The surface of Ribonuclease 3 covered by this minibinder was mostly helical, a strip of small and branched nonpolar side chains bordered by tyrosines and charged groups. The structures and binding outcomes described here were all computed, and none was tested by experiment.

Target sequence: MKTAIEKNLGYSFNNKDLLNRALTRKAYALEQKQRNQACEDQEVYRVLGDAVLKAILVDLLIKLGCKTRNEITNRKKNLEREEALAKIGQRLSIGPHIKLGIGEKKQQADKEPKVLAETLEALIGAIYLDAGYDRARDVIGRWFADLLKTSEIV

Starting binder: GHGKDKDKEKDKDKDKDEDEDEDDEEEKELRIVAKALQKLIEKAKKNPNYNDAQELKIEALEEVLEKARKYLKKLQQQ

Co-folded model of the target and the binder:
Amino acid sequence: MKTAIEKNLGYSFNNKDLLNRALTRKAYALEQKQRNQACEDQEVYRVLGDAVLKAILVDLLIKLGCKTRNEITNRKKNLEREEALAKIGQRLSIGPHIKLGIGEKKQQADKEPKVLAETLEALIGAIYLDAGYDRARDVIGRWFADLLKTSEIV
Amino acid sequence: GHGKDKDKEKDKDKDKDEDEDEDDEEEKELRIVAKALQKLIEKAKKNPNYNDAQELKIEALEEVLEKARKYLKKLQQQ
Repeated sequence: MKTAIEKNLGYSFNNKDLLNRALTRKAYALEQKQRNQACEDQEVYRVLGDAVLKAILVDLLIKLGCKTRNEITNRKKNLEREEALAKIGQRLSIGPHIKLGIGEKKQQADKEPKVLAETLEALIGAIYLDAGYDRARDVIGRWFADLLKTSEIV
Repeated sequence: GHGKDKDKEKDKDKDKDEDEDEDDEEEKELRIVAKALQKLIEKAKKNPNYNDAQELKIEALEEVLEKARKYLKKLQQQ
């Protein structure tokens, strides 16, 4: 069964709990715990997603023909910037699916670049846990395809 | 409290709450993540086509492994 967010991501999770956790902000999870409801947040997945993204971007840049350490480092840095990740998150429409804490809702944080970028990293970590590195690279590669083609620094 | 992975349920009260099972699960998951990162690092180091690009992958993975270790320390201090 493919949900709207999975359709947007171009990936269907085998374990939907990984997806739900990746969409869950720390503030939201703390509020649920205050109501005696177990809830795990995206923080661990962000850590893994950061690493997986960095490694995948190196692989993708080598595949595109980048030959020098300096070229790969400079292009990777731009592709993993908050602004670039936020634009991808916006294109994938992840914002409406993020479980926000009360303060975050008041600030419309589902539209904030930081929140979008952090959640995208958590989604990358979740995809890696669900399907492994090679599958994550295929999915994330599609997310970055336009940015990689243009050499644009976003 | 402070502890290593060897000690279970080490506190009388105040240091650790009734949330031990939740913290234990997050800690277990983070250890799995750290081990996955270590495997990726070792695979990259053993690549017979070792070059500057493989070093960049290793550096990126090691940077995040350090972040994971810092997060583990925070969980152990709760």

The binder met this surface with its second and third helices. From the second, Leu30, Val33 and Leu37 covered the target's Val44, Leu48 and Ala51, and Leu40 rested against the target's Tyr128 and Tyr133. From the third, Leu56 lay among the target's Val58, Arg69 and Ile72, while Lys57, Glu59 and Lys67 formed salt bridges with the target's Asp59, Arg69 and Asp50, respectively. Each trial introduced mutations into the template, the best binder so far, and was compared with it.

Trial 1, A53W, left predicted binding about the same. In the third helix, Ala53 had touched the target's Ile62. Tryptophan offers far more nonpolar surface, but the mutant could not be placed reliably on the target, so any use of that surface remained unknown. The starting binder stayed the template.

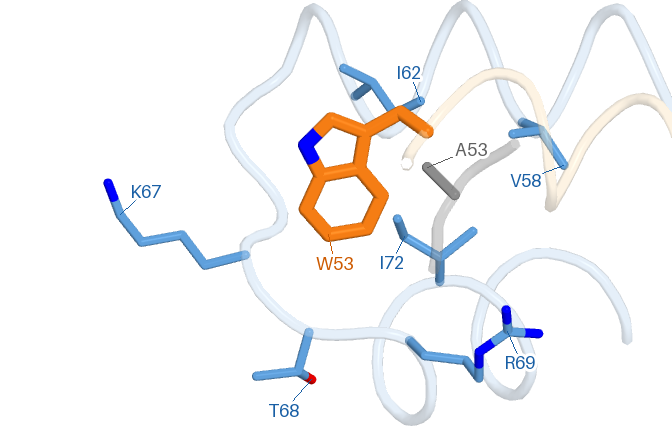
A53W near the target's Val58, Ile62 and Ile72, with the old side chain in gray, the new one in orange and target residues in blue. In every panel, a dashed line is a polar contact in that particular model; a bond that most other predictions lack is treated as absent in the text.

In trial 2, E25Q/A53M/K57Q made no appreciable difference to predicted binding. The mutations neutralized Glu25, which grazed the target's Glu40 from the second helix, enlarged Ala53, and removed the charge that paired Lys57 with the target's Asp59. The modelled complex was too uncertain to show what replaced those contacts, and nothing was carried forward.

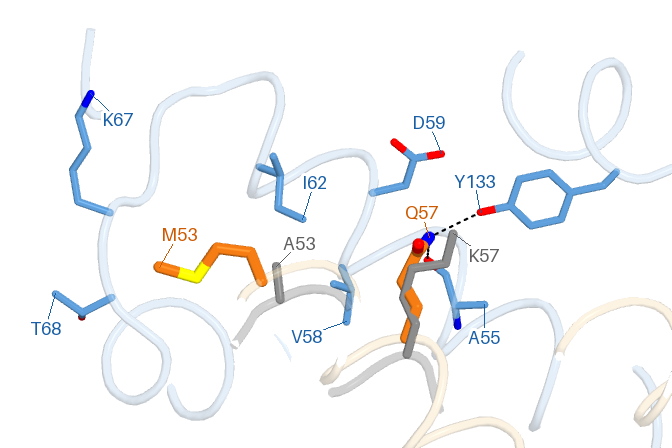
K57Q and A53M with the target's Ala55, Val58, Asp59 and Ile62.

With L56Y/Y71R, in trial 3, predicted binding again held level. Tyr56 kept the leucine's contacts and reached farther, to the target's Thr73 and Lys76, forming a hydrogen bond with the threonine. At the far end of the third helix, Arg71 gave up the tyrosine's contact with the target's Val44. The binder shifted, bringing its Val33 onto that valine and breaking the salt bridge from its Lys67. Gains and losses may have cancelled, and the template was unchanged.

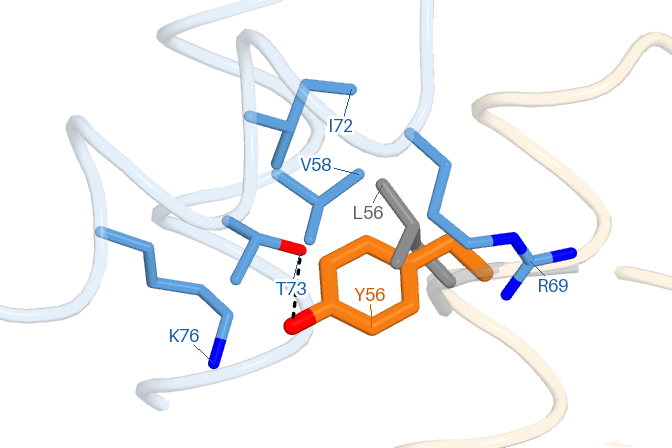
L56Y among the target's Val58, Arg69, Ile72, Thr73 and Lys76.

Trial 4 introduced E22K/V64D, and predicted binding was little altered. The binder's Glu22 had only brushed the target's Glu40, whereas its Val64 had lain against the target's Val47, Asp50 and Ala51. A carboxylate would ordinarily be a poor fit beside nonpolar groups and another acid, but no trustworthy arrangement of the complex emerged to explain the result. Neither mutation was kept.

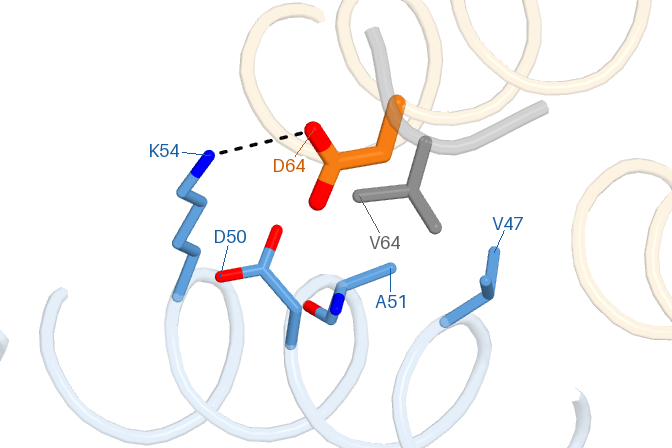
V64D beside the target's Val47, Asp50, Ala51 and Lys54.

A44F, in trial 5, made predicted binding much stronger. In the second helix, Ala44 had made no lasting contact, but the phenylalanine reached the target's Ala55 and Tyr133. Its ring probably filled space that a methyl group left open, burying nonpolar surface next to the binder's Leu40. The binder's Val33 also gained contact with the target's Val44, while the salt bridge to the target's Asp50 was lost. This single mutant became the template.

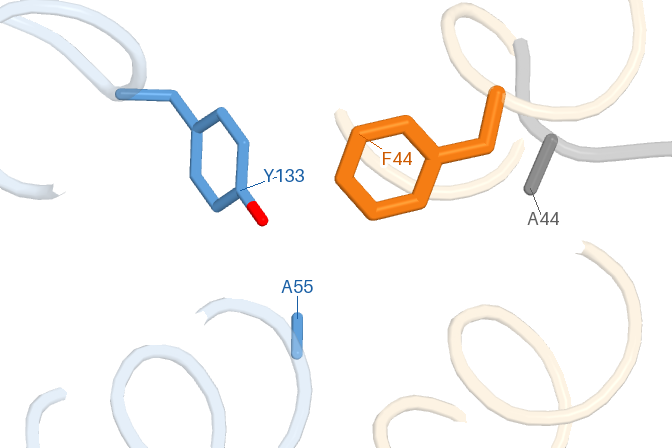
A44F with the target's Ala55 and Tyr133.

Predicted binding grew stronger with E25H/L37I in trial 6. The binder's Glu25 had held a negative charge close to the target's Glu40, and histidine instead lay against that residue and formed a hydrogen bond with it. Farther along the second helix, Ile37 kept the leucine's contact with the target's Ala51 but not with Leu48. Relief of charge repulsion was a plausible explanation, although the mutations were not tested separately. Both entered the template.

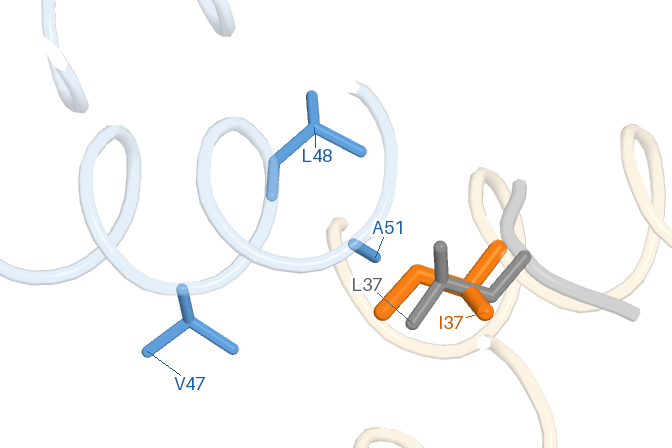
L37I near the target's Val47, Leu48 and Ala51.

Trial 7 combined K16A/E26M/D52F and gave stronger predicted binding. None of the three replaced residues had a persistent contact in the template, and Ala16 remained away from the target. Met26, in the second helix, settled on the target's Val44, and Phe52, in the third, met the target's Thr68, Arg69 and Ile72. Exchanging acids for nonpolar side chains may have extended the buried area at both ends of the interface, though the share of each was unknown. All three were carried forward.

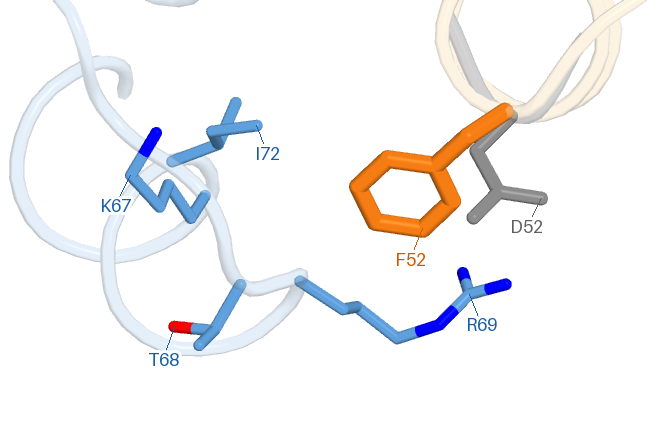
D52F alongside the target's Lys67, Thr68, Arg69 and Ile72.

In trial 8, F44Y/F52Q/K57I left predicted binding far weaker. The mutations added a hydroxyl to the ring that lay on the target's Ala55 and Tyr133, replaced the other phenylalanine with a polar amide, and removed the charge paired with the target's Asp59. Any of these could have been costly, but the mutant had no dependable placement from which to judge. The template stood.

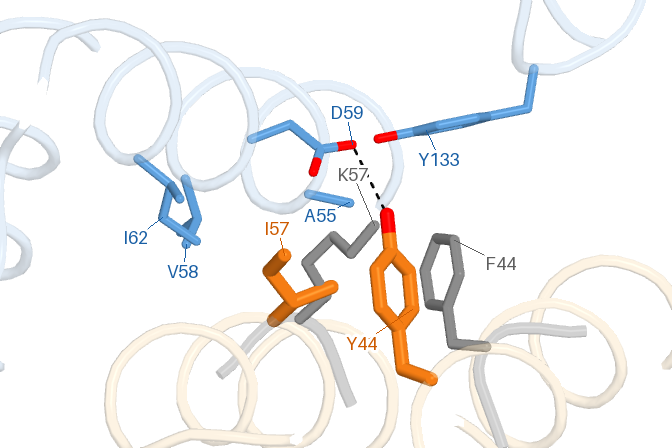
K57I and F44Y with the target's Ala55, Val58, Asp59 and Tyr133.

Much weaker predicted binding followed H25Y/L40A in trial 9. The binder's Tyr25 still touched the target's Glu40 but lacked the histidine's hydrogen bond. The binder's Ala40 scarcely reached the target's Tyr128, where leucine had covered both that ring and Tyr133. The shorter side chain probably left a gap, although the lost hydrogen bond may also have mattered. The pair was discarded.

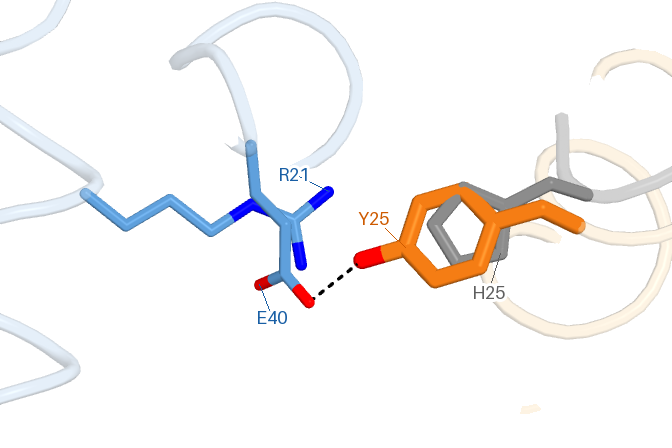
H25Y near the target's Arg21 and Glu40.

N47R, in trial 10, had no clear effect on predicted binding. The position lay in the loop between the binder's second and third helices, and neither asparagine nor arginine engaged the target steadily. The added charge apparently found no partner and was not retained.

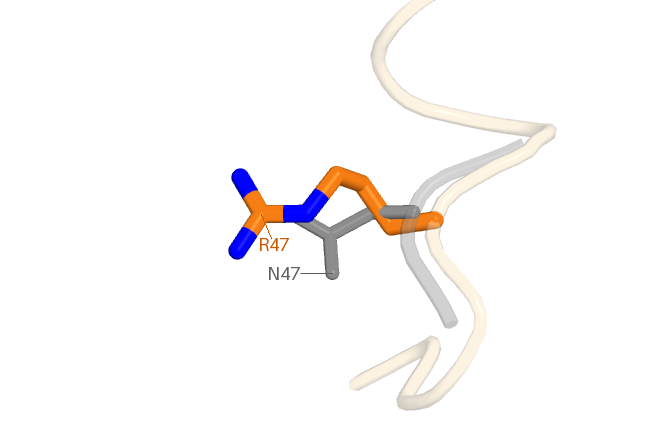
N47R, with no target residue close enough to be drawn.

Trial 11 brought in D19K/V64S/K67E, with predicted binding essentially unchanged. Binder position 19 stayed out of contact. Ser64 kept the valine's contact with the target's Ala51 but not Lys54, and Glu67 put a like charge near the target's Asp50, where the lysine had by then lost its bridge. The binder's Leu61 gained the target's Ala55, while its Phe44 lost that residue and its Phe52 lost the target's Ile72. These contacts did not readily explain the lack of a penalty. The template remained as it was.

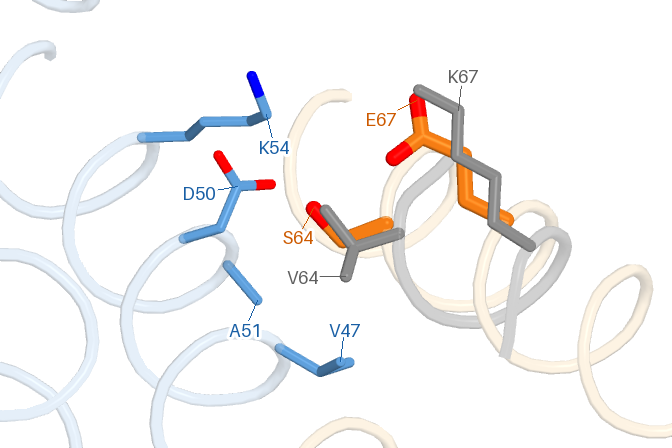
V64S and K67E with the target's Val47, Asp50, Ala51 and Lys54.

For E29V/V33A, in trial 12, predicted binding was stronger. The binder's Glu29 had bridged to the target's Arg21 but also sat near its Glu40. Valine gave up both interactions and lay on the target's Glu43 and Val44. One turn along the helix, Ala33 touched only the target's Val47, where valine had also touched Val44 and Leu48.

The neighboring contacts rearranged. The binder's Ile32 took over from Leu30 on the target's Val44, Ala36 reached the target's Leu48, and His25 moved its hydrogen bond from the target's Glu40 to Asp41. The binder's Glu22 lost a salt bridge to the target's Lys33. Smaller, uncharged side chains may have let the helix seat more comfortably, though neither mutation could be credited alone. The double mutant became the template.

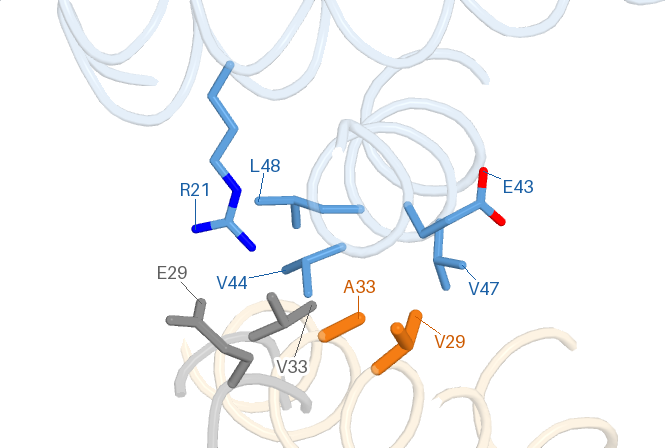
V33A and E29V with the target's Arg21, Glu43, Val44, Val47 and Leu48.

Trial 13, K10S/A36H/N47R, produced comparable predicted binding. Ser10 in the first helix and Arg47 in the loop stayed clear of the target, like the residues they replaced. His36 kept the alanine's contact with the target's Leu48 and added Leu129. The binder's Glu22 gained a salt bridge with the target's Lys26, and its Phe52 touched the target's Ile72. These additions brought no evident benefit, and the mutations were set aside.

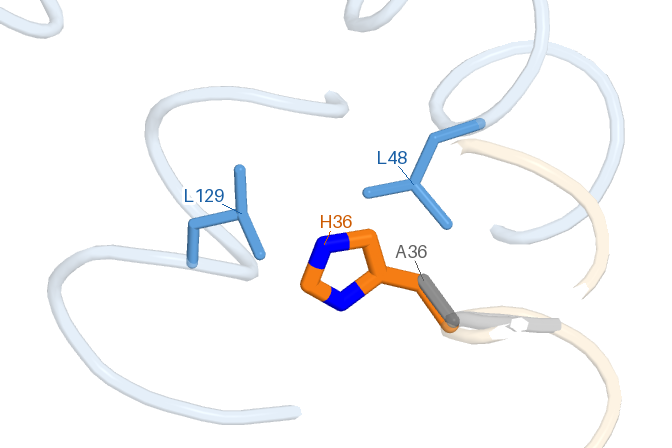
A36H beside the target's Leu48 and Leu129.

With L40E, in trial 14, predicted binding became far weaker. The glutamate still lay against the target's Tyr128 and Tyr133 and even formed a hydrogen bond with Tyr128, but the binder shifted, bringing its Ala60 onto the target's Lys54. One hydrogen bond probably could not repay the cost of stripping water from a carboxylate between aromatic rings. Together with the alanine in trial 9, this suggested a need for both bulk and nonpolar character. Leucine was retained.

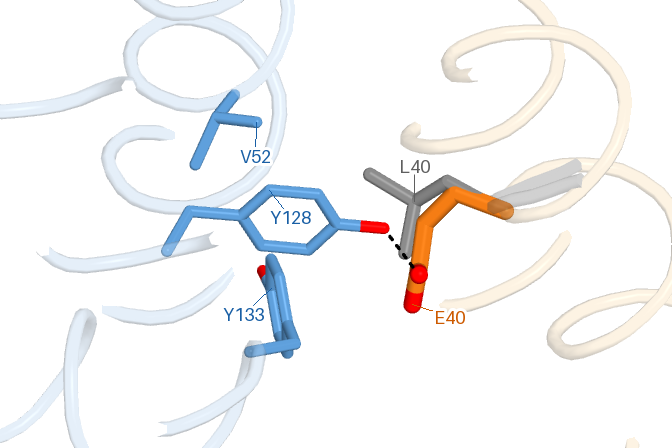
L40E with the target's Val52, Tyr128 and Tyr133.

Trial 15 changed the third helix with F52L/K57E/L61I, and predicted binding was much weaker. Leu52 lost the phenylalanine's contact with the target's Arg69. Glu57 still touched the target's Ala55 and Val58, but faced Asp59 with a like charge in place of a salt bridge. Ile61 added the target's Ala55 to its contact with Ala51. Elsewhere, the binder's Glu22, Ile37 and Leu40 gained the target's Lys26, Leu48 and Val52, respectively. The charge reversal and the missing ring were both plausible causes, and the template was kept.

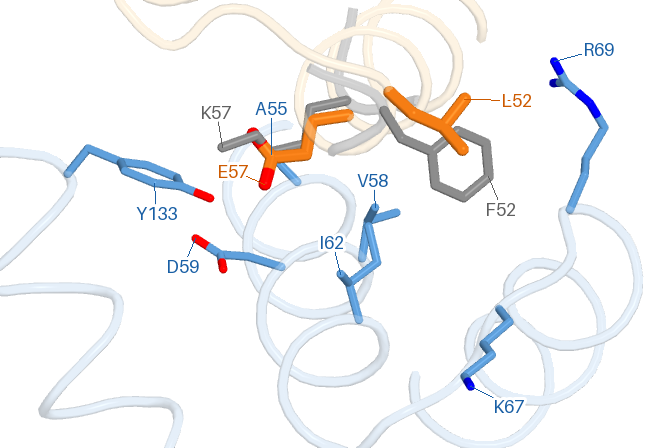
K57E and F52L with the target's Val58, Asp59, Ile62 and Arg69.

In trial 16, A36H/E62Q left predicted binding close to that of the template. His36 again touched the target's Leu48 and Leu129, while position 62 in the third helix made no steady contact as either acid or amide. As in trial 13, the larger residue at position 36 seemed tolerated without being useful, and the pair was not adopted.

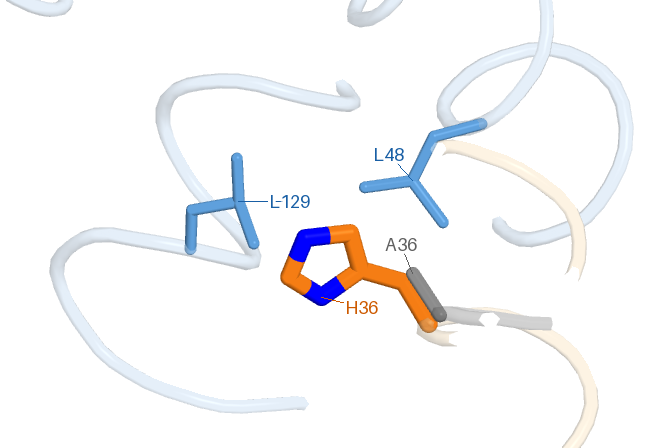
A36H against the target's Leu48 and Leu129.

The best design was therefore the product of trial 12, carrying K16A/E25H/E26M/E29V/V33A/L37I/A44F/D52F. Its predicted binding was far stronger than that of the starting binder, and its interface was modelled with confidence.

Final binder: GHGKDKDKEKDKDKDADEDEDEDDHMEKVLRIAAKAIQKLIEKFKKNPNYNFAQELKIEALEEVLEKARKYLKKLQQQ

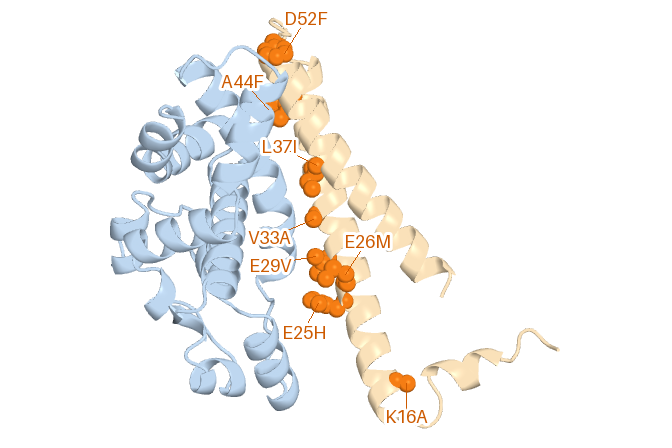
The whole final complex, with the target in pale blue, the binder in pale orange and the side chains that differ from the start as orange spheres.

The predictions favored, above all, substantial nonpolar side chains against the target's tyrosines: binder Leu40 on Tyr128 and Tyr133, and binder Phe44 on Ala55 and Tyr133. These were the positions where single mutations had large effects. Along the target's Val44, Val47, Leu48 and Ala51, the best design used small or branched nonpolar residues at binder positions 29, 30, 32, 33, 36 and 37, with His25 forming a hydrogen bond at the acidic rim. On the third helix, it placed Phe52 and Leu56 against the target's Arg69 and paired Lys57 and Glu59 with the target's Asp59 and Arg69, although none of these was varied alone.

The predictions argued against a charge at binder position 40 and, less directly, against a small residue there, acids facing the target's Glu40 or Asp59, and combined replacement of Phe52 and Lys57. Extra bulk at binder positions 36 and 53 and added charge in the loop offered no predicted gain.